# Designing a minibinder for shikimate kinase

How can a small helical protein cover exposed hydrophobic side chains while accommodating the charges that lie among them? Bacterial shikimate kinase poses this problem at a site built from helices and loops, where aliphatic and aromatic groups neighbor acids, bases and exposed backbone. All structures and outcomes here are computed rather than measured, so real binding may differ.

Target sequence: MADKSRIESEWKNIILTGYRAVGKTSVGKVLARQLRMDFIDTDQEIVRREGREIKDIVAREGWGYFREREGELLVELAAGEGMVIATGGGAITHENWPRLMASGLVVWLTADEETICRRLTADTNTADQRPSLTNNTVFQEVSEVLAARRPLYQQGSHIRVDTAQSDIQSIVDEIISSLP

Starting binder: QKSEDEEAEALFQRLFEAFFEAFRESERRGLDFDEIMEKAMELLKKFAKENGLDYDDFWELFLIFYDFFN

Computed backbone of the complex, before any changes:
């Protein structure tokens, strides 16, 4: 009765955390499909509910309004089941995070700092209009920020999966193999 | 052309460094995530105004920094 039911209840959801550049949405979609679970990206869901892109939400209503919508969504998702949830990086700082963490298995997707830096700057580095952000000075600053945030992700997750050297399917397979 | 690219890169790098210094100071002072993001937005608004950027360009710069926290 108790042990089997508690184990199944403790992982009713799978929650993905980590920086945006680690592929949370891409991994989450494949994972949800293979496990026959629903997929939700919290930023995309806020956009759907508000009818506006996040930039327009923040411009019109402010950062605090967006954060309140995010926190409300986390509480709602924590009460549900059968979902793979890709969260924004700031989600782990919400007071409601422990409720979401209790609702399922939190997987922290990581990569080395160089890989994160390359991924974050690749889409924004157009030859015509923007300078490259990949010089050594920028890399050192990114590394320090990432190191300072590691304790938050570590305390806010149950397992860690490195994404730097793996394709999406391999990452998904590792997550599935880590399920009880 | 080269001079313009070098000037733009230097400005972007300076803004990036200022953003990370603000982040580190915020961590030392114990500021929460929302306070850090508000400071980042104010830095980017000032940068956009000083360089004649419109809102869409300003938002793209914000997304670069926001991604380091997400």
């Amino acid at each position: 009765m108790a042990d089997k039911s508690r184990i199944e209840s403790e992982w009713k959801n799978i929650i993905l955390t980590g920086y945006r550049a680690v592929g949370k949405t891409s991994v989450g979609k494949v994972l949800a499909r293979q496990l026959r679970m629903d997929f939700i990206d919290t930023d995309q869901e806020i956009v759907r509910r508000e009818g506006r892109e996040i930039k327009d939400i923040v411009a019109r209503e402010g950062w605090g309004y967006f954060r309140e919508r995010e926190g409300e969504l986390l509480v709602e998702l924590a009460a549900g089941e059968g979902m793979v949830i890709a969260t924004g990086g700031g989600a782990i700082t919400h007071e409601n995070w422990p409720r979401l963490m209790a609702s399922g298995l939190v997987v922290w997707l990581t990569a080395d700092e160089e890989t994160i830096c390359r991924r974050l700057t690749a889409d924004t580095n157009t030859a015509d209009q923007r300078p490259s952000l990949t010089n050594n000075t920028v890399f050192q600053e990114v590394s320090e920020v990432l190191a300072a945030r590691r304790p938050l992700y570590q305390q806010g997750s149950h397992i860690r999966v490195d994404t730097a050297q793996s394709d999406i399917q391999s990452i998904v397979d590792e997550i599935i193999s880590s399920l009880p | 052309q080269k001079s313009e690219d070098e000037e733009a890169e230097a400005l972007f790098q300076r803004l990036f460094e200022a953003f990370f210094e603000a982040f580190r100071e915020s961590e030392r002072r114990g500021l929460d995530f929302d306070e850090i993001m508000e400071k980042a937005m104010e830095l980017l608004k000032k940068f956009a105004k000083e360089n004649g950027l419109d809102y869409d360009d300003f938002w793209e710069l914000f997304l670069i920094f926001y991604d380091f926290f997400n």

The binder has 70 residues and three helices. Each round mutates the baseline, meaning the best design so far, and is compared with it.

## Round 1: F16Y, L63F, N70K

What follows from a hydroxyl on helix 1, a ring on helix 3 and a terminal lysine?

Prediction: The variant is level with the baseline and is not kept. Binder Tyr16 adds target Leu133 to its Val138 contact, and Phe63 reaches target Ile54, Lys55 and Val58, which leucine did not. Lys70 stays beside target Gly89 and Gly90 and adds a salt bridge to Asp43. The extra contacts bring no net advantage.

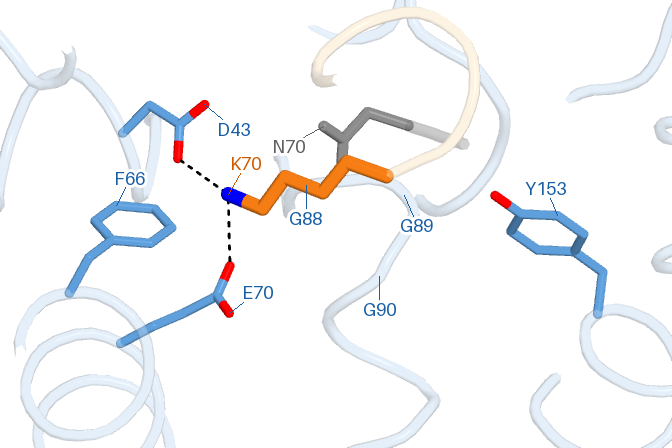
N70K near target Asp43, Gly89 and Gly90, with the old side chain gray, the new one orange and target residues blue. Throughout, dashed lines are the polar contacts of just the one model drawn; the description keeps to bonds found in a majority of the models.

## Round 2: E17Q

Does neutralizing a helix 1 glutamate matter?

Prediction: Essentially nothing changes, and the baseline stays. Glutamate and glutamine both merely graze target Thr137 and Glu141, so any charge repulsion there may be too weak to count.

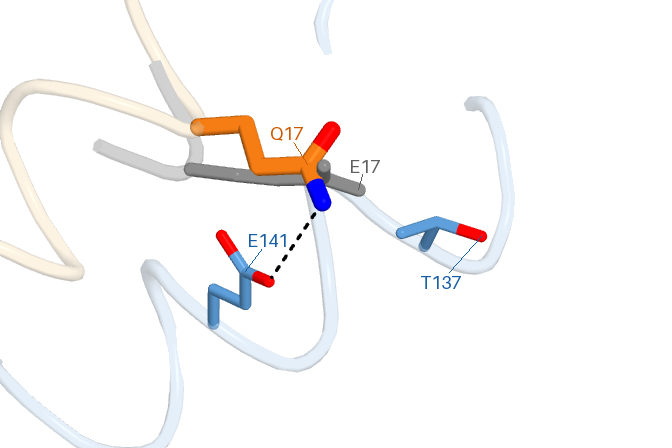
E17Q beside target Thr137 and Glu141.

## Round 3: E9Q

What about the same swap earlier in helix 1?

Prediction: The designs tie, so Glu9 remains. It only brushes target Pro131 and Ser132, and glutamine finds no lasting partner, suggesting that neither contributes much.

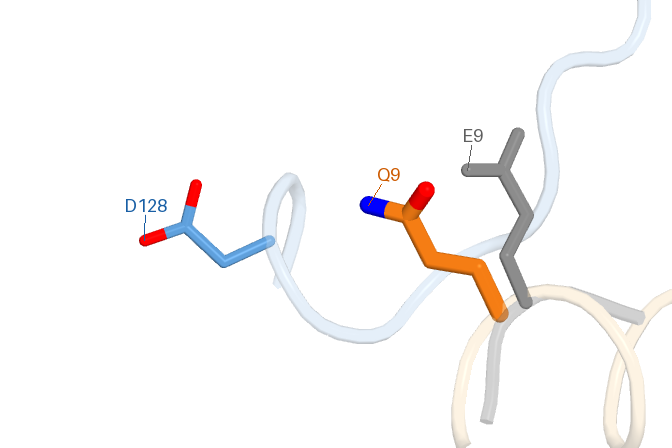
E9Q near target Asp128, with the old binder overlaid on the new pose.

## Round 4: F23W

How does a larger aromatic side chain fare on helix 1?

Prediction: F23W is a predicted gain and is carried forward. Both rings rest against target Val145. No new partner explains the gain, though the broader indole may cover this hydrophobic surface more fully.

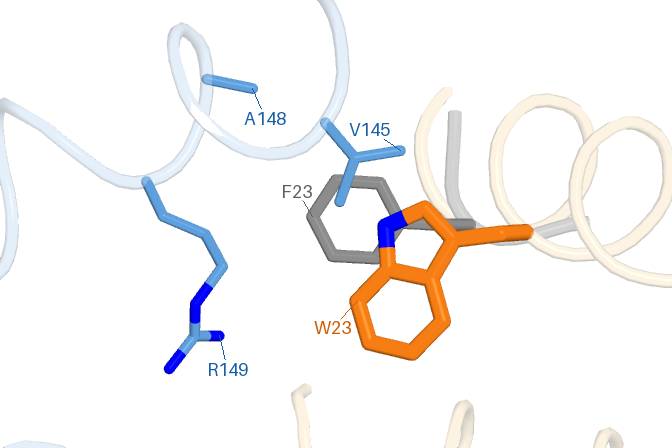
F23W with target Val145, Ala148 and Arg149.

## Round 5: F33I

What happens when a helix 2 ring becomes a branched aliphatic group?

Prediction: F33I comes out behind and is dropped. Binder Phe33 touches target Trp63, Arg67, Gly90 and Thr93, whereas isoleucine retains only Thr93. The binder's last two residues also lose contacts with target Arg149 and Lys24. Reduced coverage, with nothing to compensate, is a plausible cause.

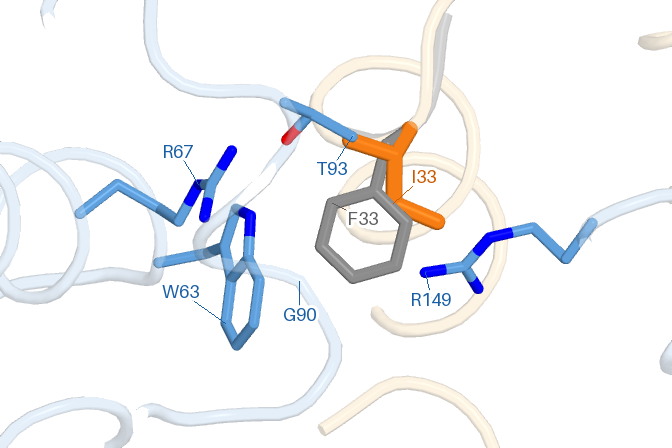
F33I among target Trp63, Arg67, Gly90 and Thr93.

## Round 6: E38R

What does reversing a charge on helix 2 do?

Prediction: The result is a poorer predicted binder, so Glu38 stays. Either side chain lies against target Trp63, but binder Phe69 stops packing against target Arg149, and binder Asn70 loses its backbone hydrogen bond to target Lys24. The local contacts leave the loss unexplained.

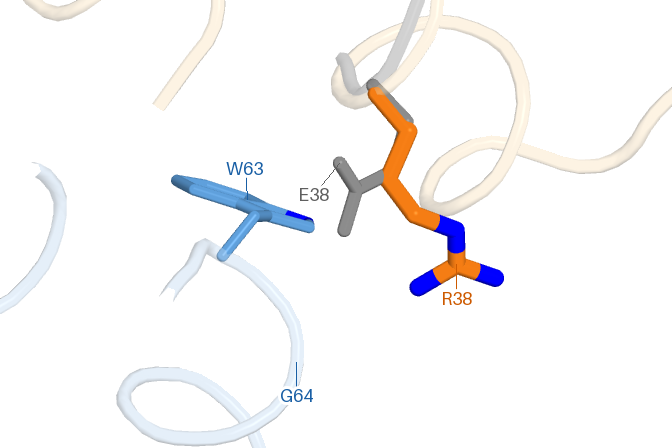
E38R beside target Trp63 and Gly64.

## Round 7: F33H, Y66F

What if a helix 2 ring becomes more polar and a helix 3 ring less so?

Prediction: The pair is inferior by the score and is discarded. Of the former Phe33 partners, His33 keeps only target Thr93. Binder Phe66 still meets target Ile54, Trp63 and Phe66, but lacks the hydroxyl that hydrogen-bonded to target Asp43. Either mutation could be responsible.

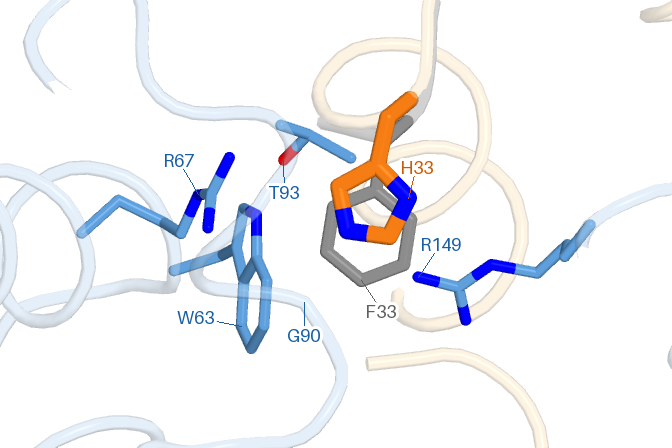
F33H with target Trp63, Arg67 and Thr93.

## Round 8: E27R, F33H, L61A

How does the same histidine fare alongside a helix 1 charge reversal and a trimmed helix 3 leucine?

Prediction: A large predicted gain makes this the baseline. Arg27 settles against target Ala148, which glutamate scarcely reached. Binder Trp23 extends onto target Glu144 and Ala148, and binder Phe68 gains a backbone hydrogen bond to target Tyr19. Position 61 has no stable target contact before or after.

His33 again retains only target Thr93, so the broader Phe33 contacts are dispensable in this combination. Better seating of helix 1 may outweigh their loss, but no single mutation can take the credit.

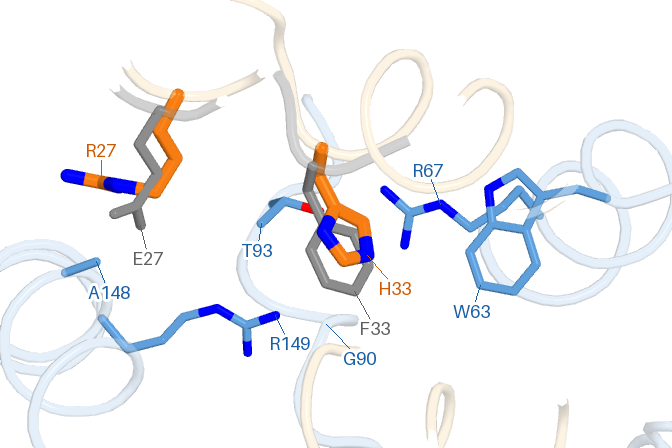
F33H and E27R with target Trp63, Thr93 and Ala148.

## Round 9: D5P, E9R, E60I

What comes of replacing three acidic residues in helices 1 and 3?

Prediction: This variant is superior by the score, and all three mutations are kept. Glu9 lay against target Pro131 in this baseline; Arg9 instead hydrogen-bonds to the backbone of target Asp128 and Arg130. Ile60 meets target Thr126 and Gln129, where glutamate only skimmed Arg130. Position 5 stays out of contact. Arginine's long reach and hydrogen-bond donors suit exposed loop carbonyls, which may contribute.

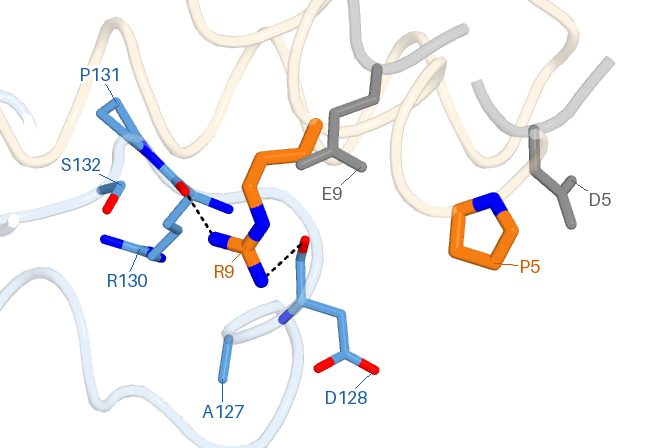
E9R and D5P with target Asp128, Arg130 and Pro131.

## Round 10: F69Y, N70Q

How does the binder's C-terminus respond to an added hydroxyl and a longer amide?

Prediction: The variant comes out far behind and is rejected. In the baseline, Phe69 touches target Val145, Asn70 meets target Trp63 and Gly90, and both make backbone hydrogen bonds to target Arg149. The mutant cannot be placed reliably, so its contacts are unknown. This end may have little room for extra bulk.

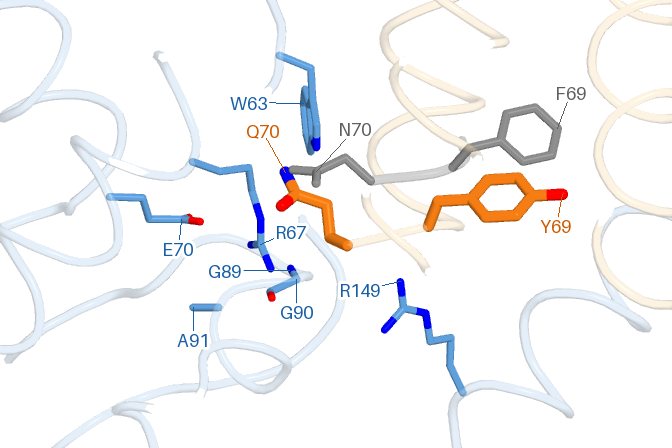
N70Q and F69Y with target Trp63, Gly90 and Arg149.

## Round 11: Y55D

What is the effect of exchanging a helix 3 tyrosine for a small acid?

Prediction: Y55D is expected to enhance affinity and joins the baseline. Tyr55 by now hardly reaches target Asp56, and aspartate has no steady partner, while binder Met41 gains contact with target Ala59. The benefit may be indirect, since aspartate often stabilizes the beginning of a helix.

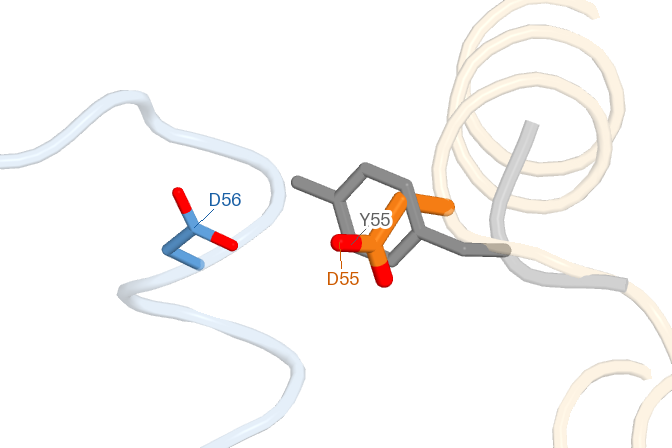
Y55D near target Asp56.

## Round 12: F65M, Y66H, F69A

What happens when three neighboring aromatics on helix 3 become smaller residues?

Prediction: The predicted loss is large, and the baseline stands. Binder Phe65 and Tyr66 had both contacted target Trp63, with Tyr66 also bonding to target Asp43 and Phe69 covering target Val145. No trustworthy arrangement emerges for the mutant. These rings probably anchor the interface, though their individual shares are unresolved.

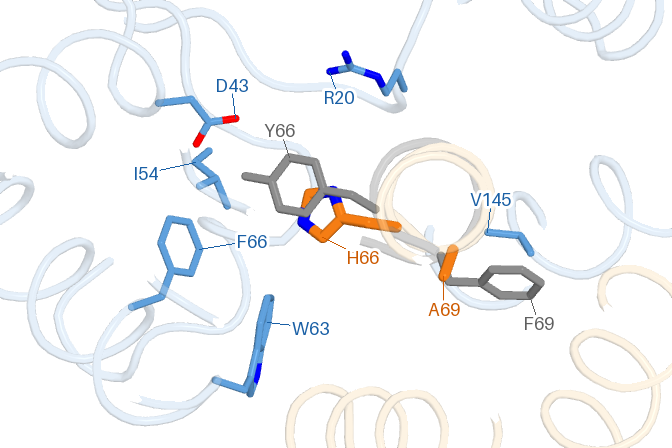
Y66H and F69A with target Asp43, Trp63 and Val145.

## Round 13: F16K, D57S, F62W

How does a helix 1 lysine combine with serine and tryptophan on helix 3?

Prediction: Together they are expected to reduce affinity, and none is kept. Lys16 preserves the contact with target Val138 and forms a salt bridge with Glu141. Trp62 adds target Trp63 to the Ile54, Lys55 and Val58 patch, while Ser57 gives up a faint contact with target Gln129. Elsewhere, binder Phe20 leaves target Val145 and binder Met41 leaves target Ala59. Lost hydrophobic packing may outweigh the new ion pair.

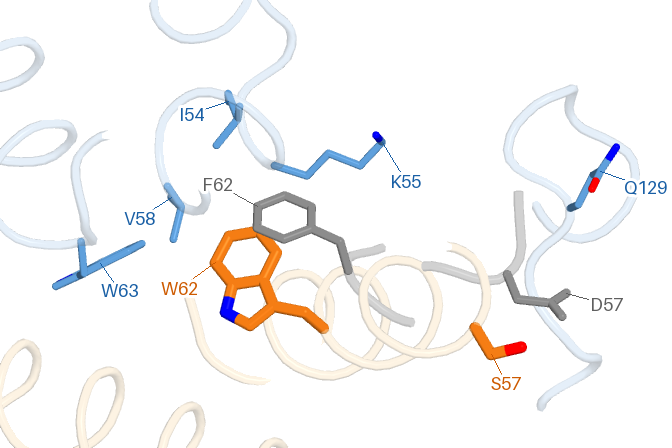
F62W and D57S with target Ile54, Val58, Trp63 and Gln129.

## Round 14: L63S, F68I

What results from shrinking two helix 3 side chains, one to a polar group?

Prediction: The outcome is about even, so neither is adopted. Ser63 hydrogen-bonds to target Arg130, which leucine only grazed. Ile68 keeps target Val142 but loses the Leu120 contact and the backbone bond to Tyr19. Gains and losses may cancel.

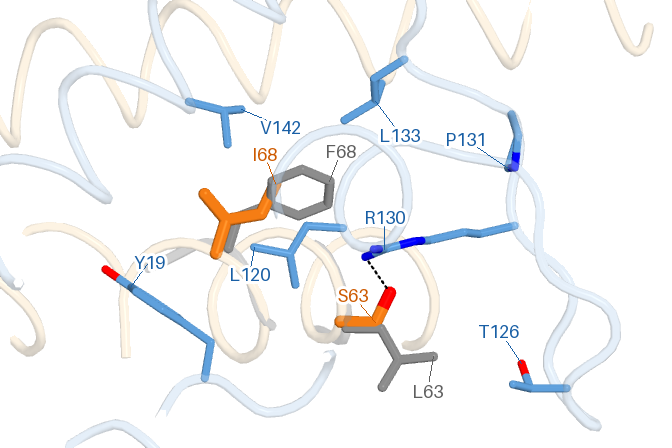
F68I and L63S with target Tyr19, Leu120, Arg130 and Val142.

## Round 15: M41V, W59R

What do a compact valine on helix 2 and an arginine on helix 3 bring?

Prediction: The pair comes out ahead and becomes the baseline. Val41 keeps target Val58 and trades Ala59 for Trp63, while binder Lys45 now hydrogen-bonds to the backbone of target Ala59. Arg59 lies along target Lys55, as tryptophan did. The shorter valine may let helix 2 settle closer, although its effect is not isolated.

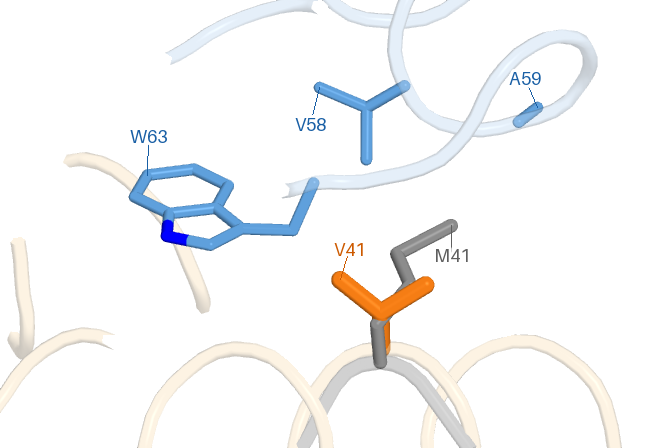
M41V with target Val58, Ala59 and Trp63.

## Round 16: F58I, F69W

What if one helix 3 phenylalanine shrinks while another grows?

Prediction: This is a poorer predicted binder and is set aside. Ile58 loses the contact with target Ala59, and binder Lys45 loses its hydrogen bond there. Trp69 keeps the backbone bond to target Arg149 but exchanges Val145 packing for contact and a hydrogen bond with Glu141. That polar gain may not repay the lost nonpolar cover.

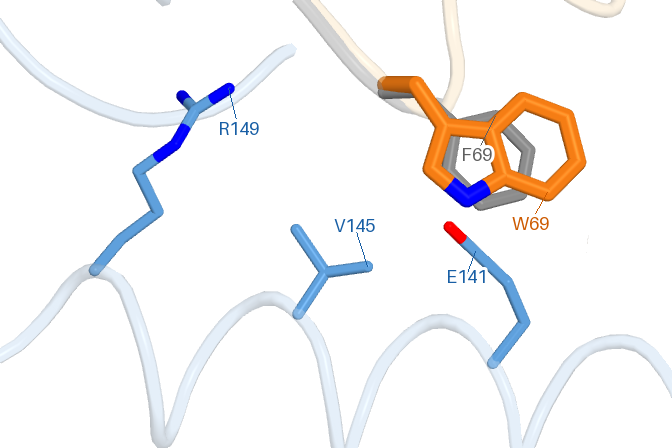
F69W with target Glu141, Val145 and Arg149.

## The resulting design

The best design comes from round 15 and carries D5P, E9R, F23W, E27R, F33H, M41V, Y55D, W59R, E60I and L61A. It is a far better predicted binder than the start, with a confidently modelled interface.

Final binder: QKSEPEEARALFQRLFEAFFEAWRESRRRGLDHDEIMEKAVELLKKFAKENGLDDDDFRIAFLIFYDFFN

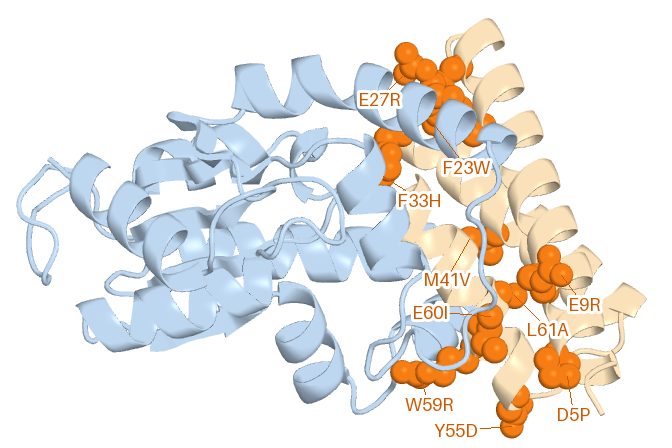
The final complex, with the target pale blue, the binder pale orange and side chains that differ from the start as orange spheres.

## What this target wants

The predictions favor broad aromatic coverage of two surfaces. Binder Phe16, Phe20 and Trp23 follow the target helix from Val138 to Ala148, with tryptophan preferred over phenylalanine at 23. Binder Phe62, Phe65 and Tyr66, joined by compact Val41, cover the target patch around Ile54, Val58 and Trp63.

Matched polar groups border this packing: binder Arg24, Asp34 and Asp67 pair with target Glu144, Arg67 and Arg20, respectively, and the Tyr66 hydroxyl meets target Asp43. The favored C-terminus keeps Phe69 against target Val145 and Asn70 bonded to the backbone of target Gly90.

The predictions argue against isoleucine at binder position 33 and arginine at 38. They also discourage disturbing Tyr66 or Phe69: every variant that did so fell behind, though always with other mutations present. New salt bridges or hydrogen bonds appear most promising when the existing hydrophobic fit survives.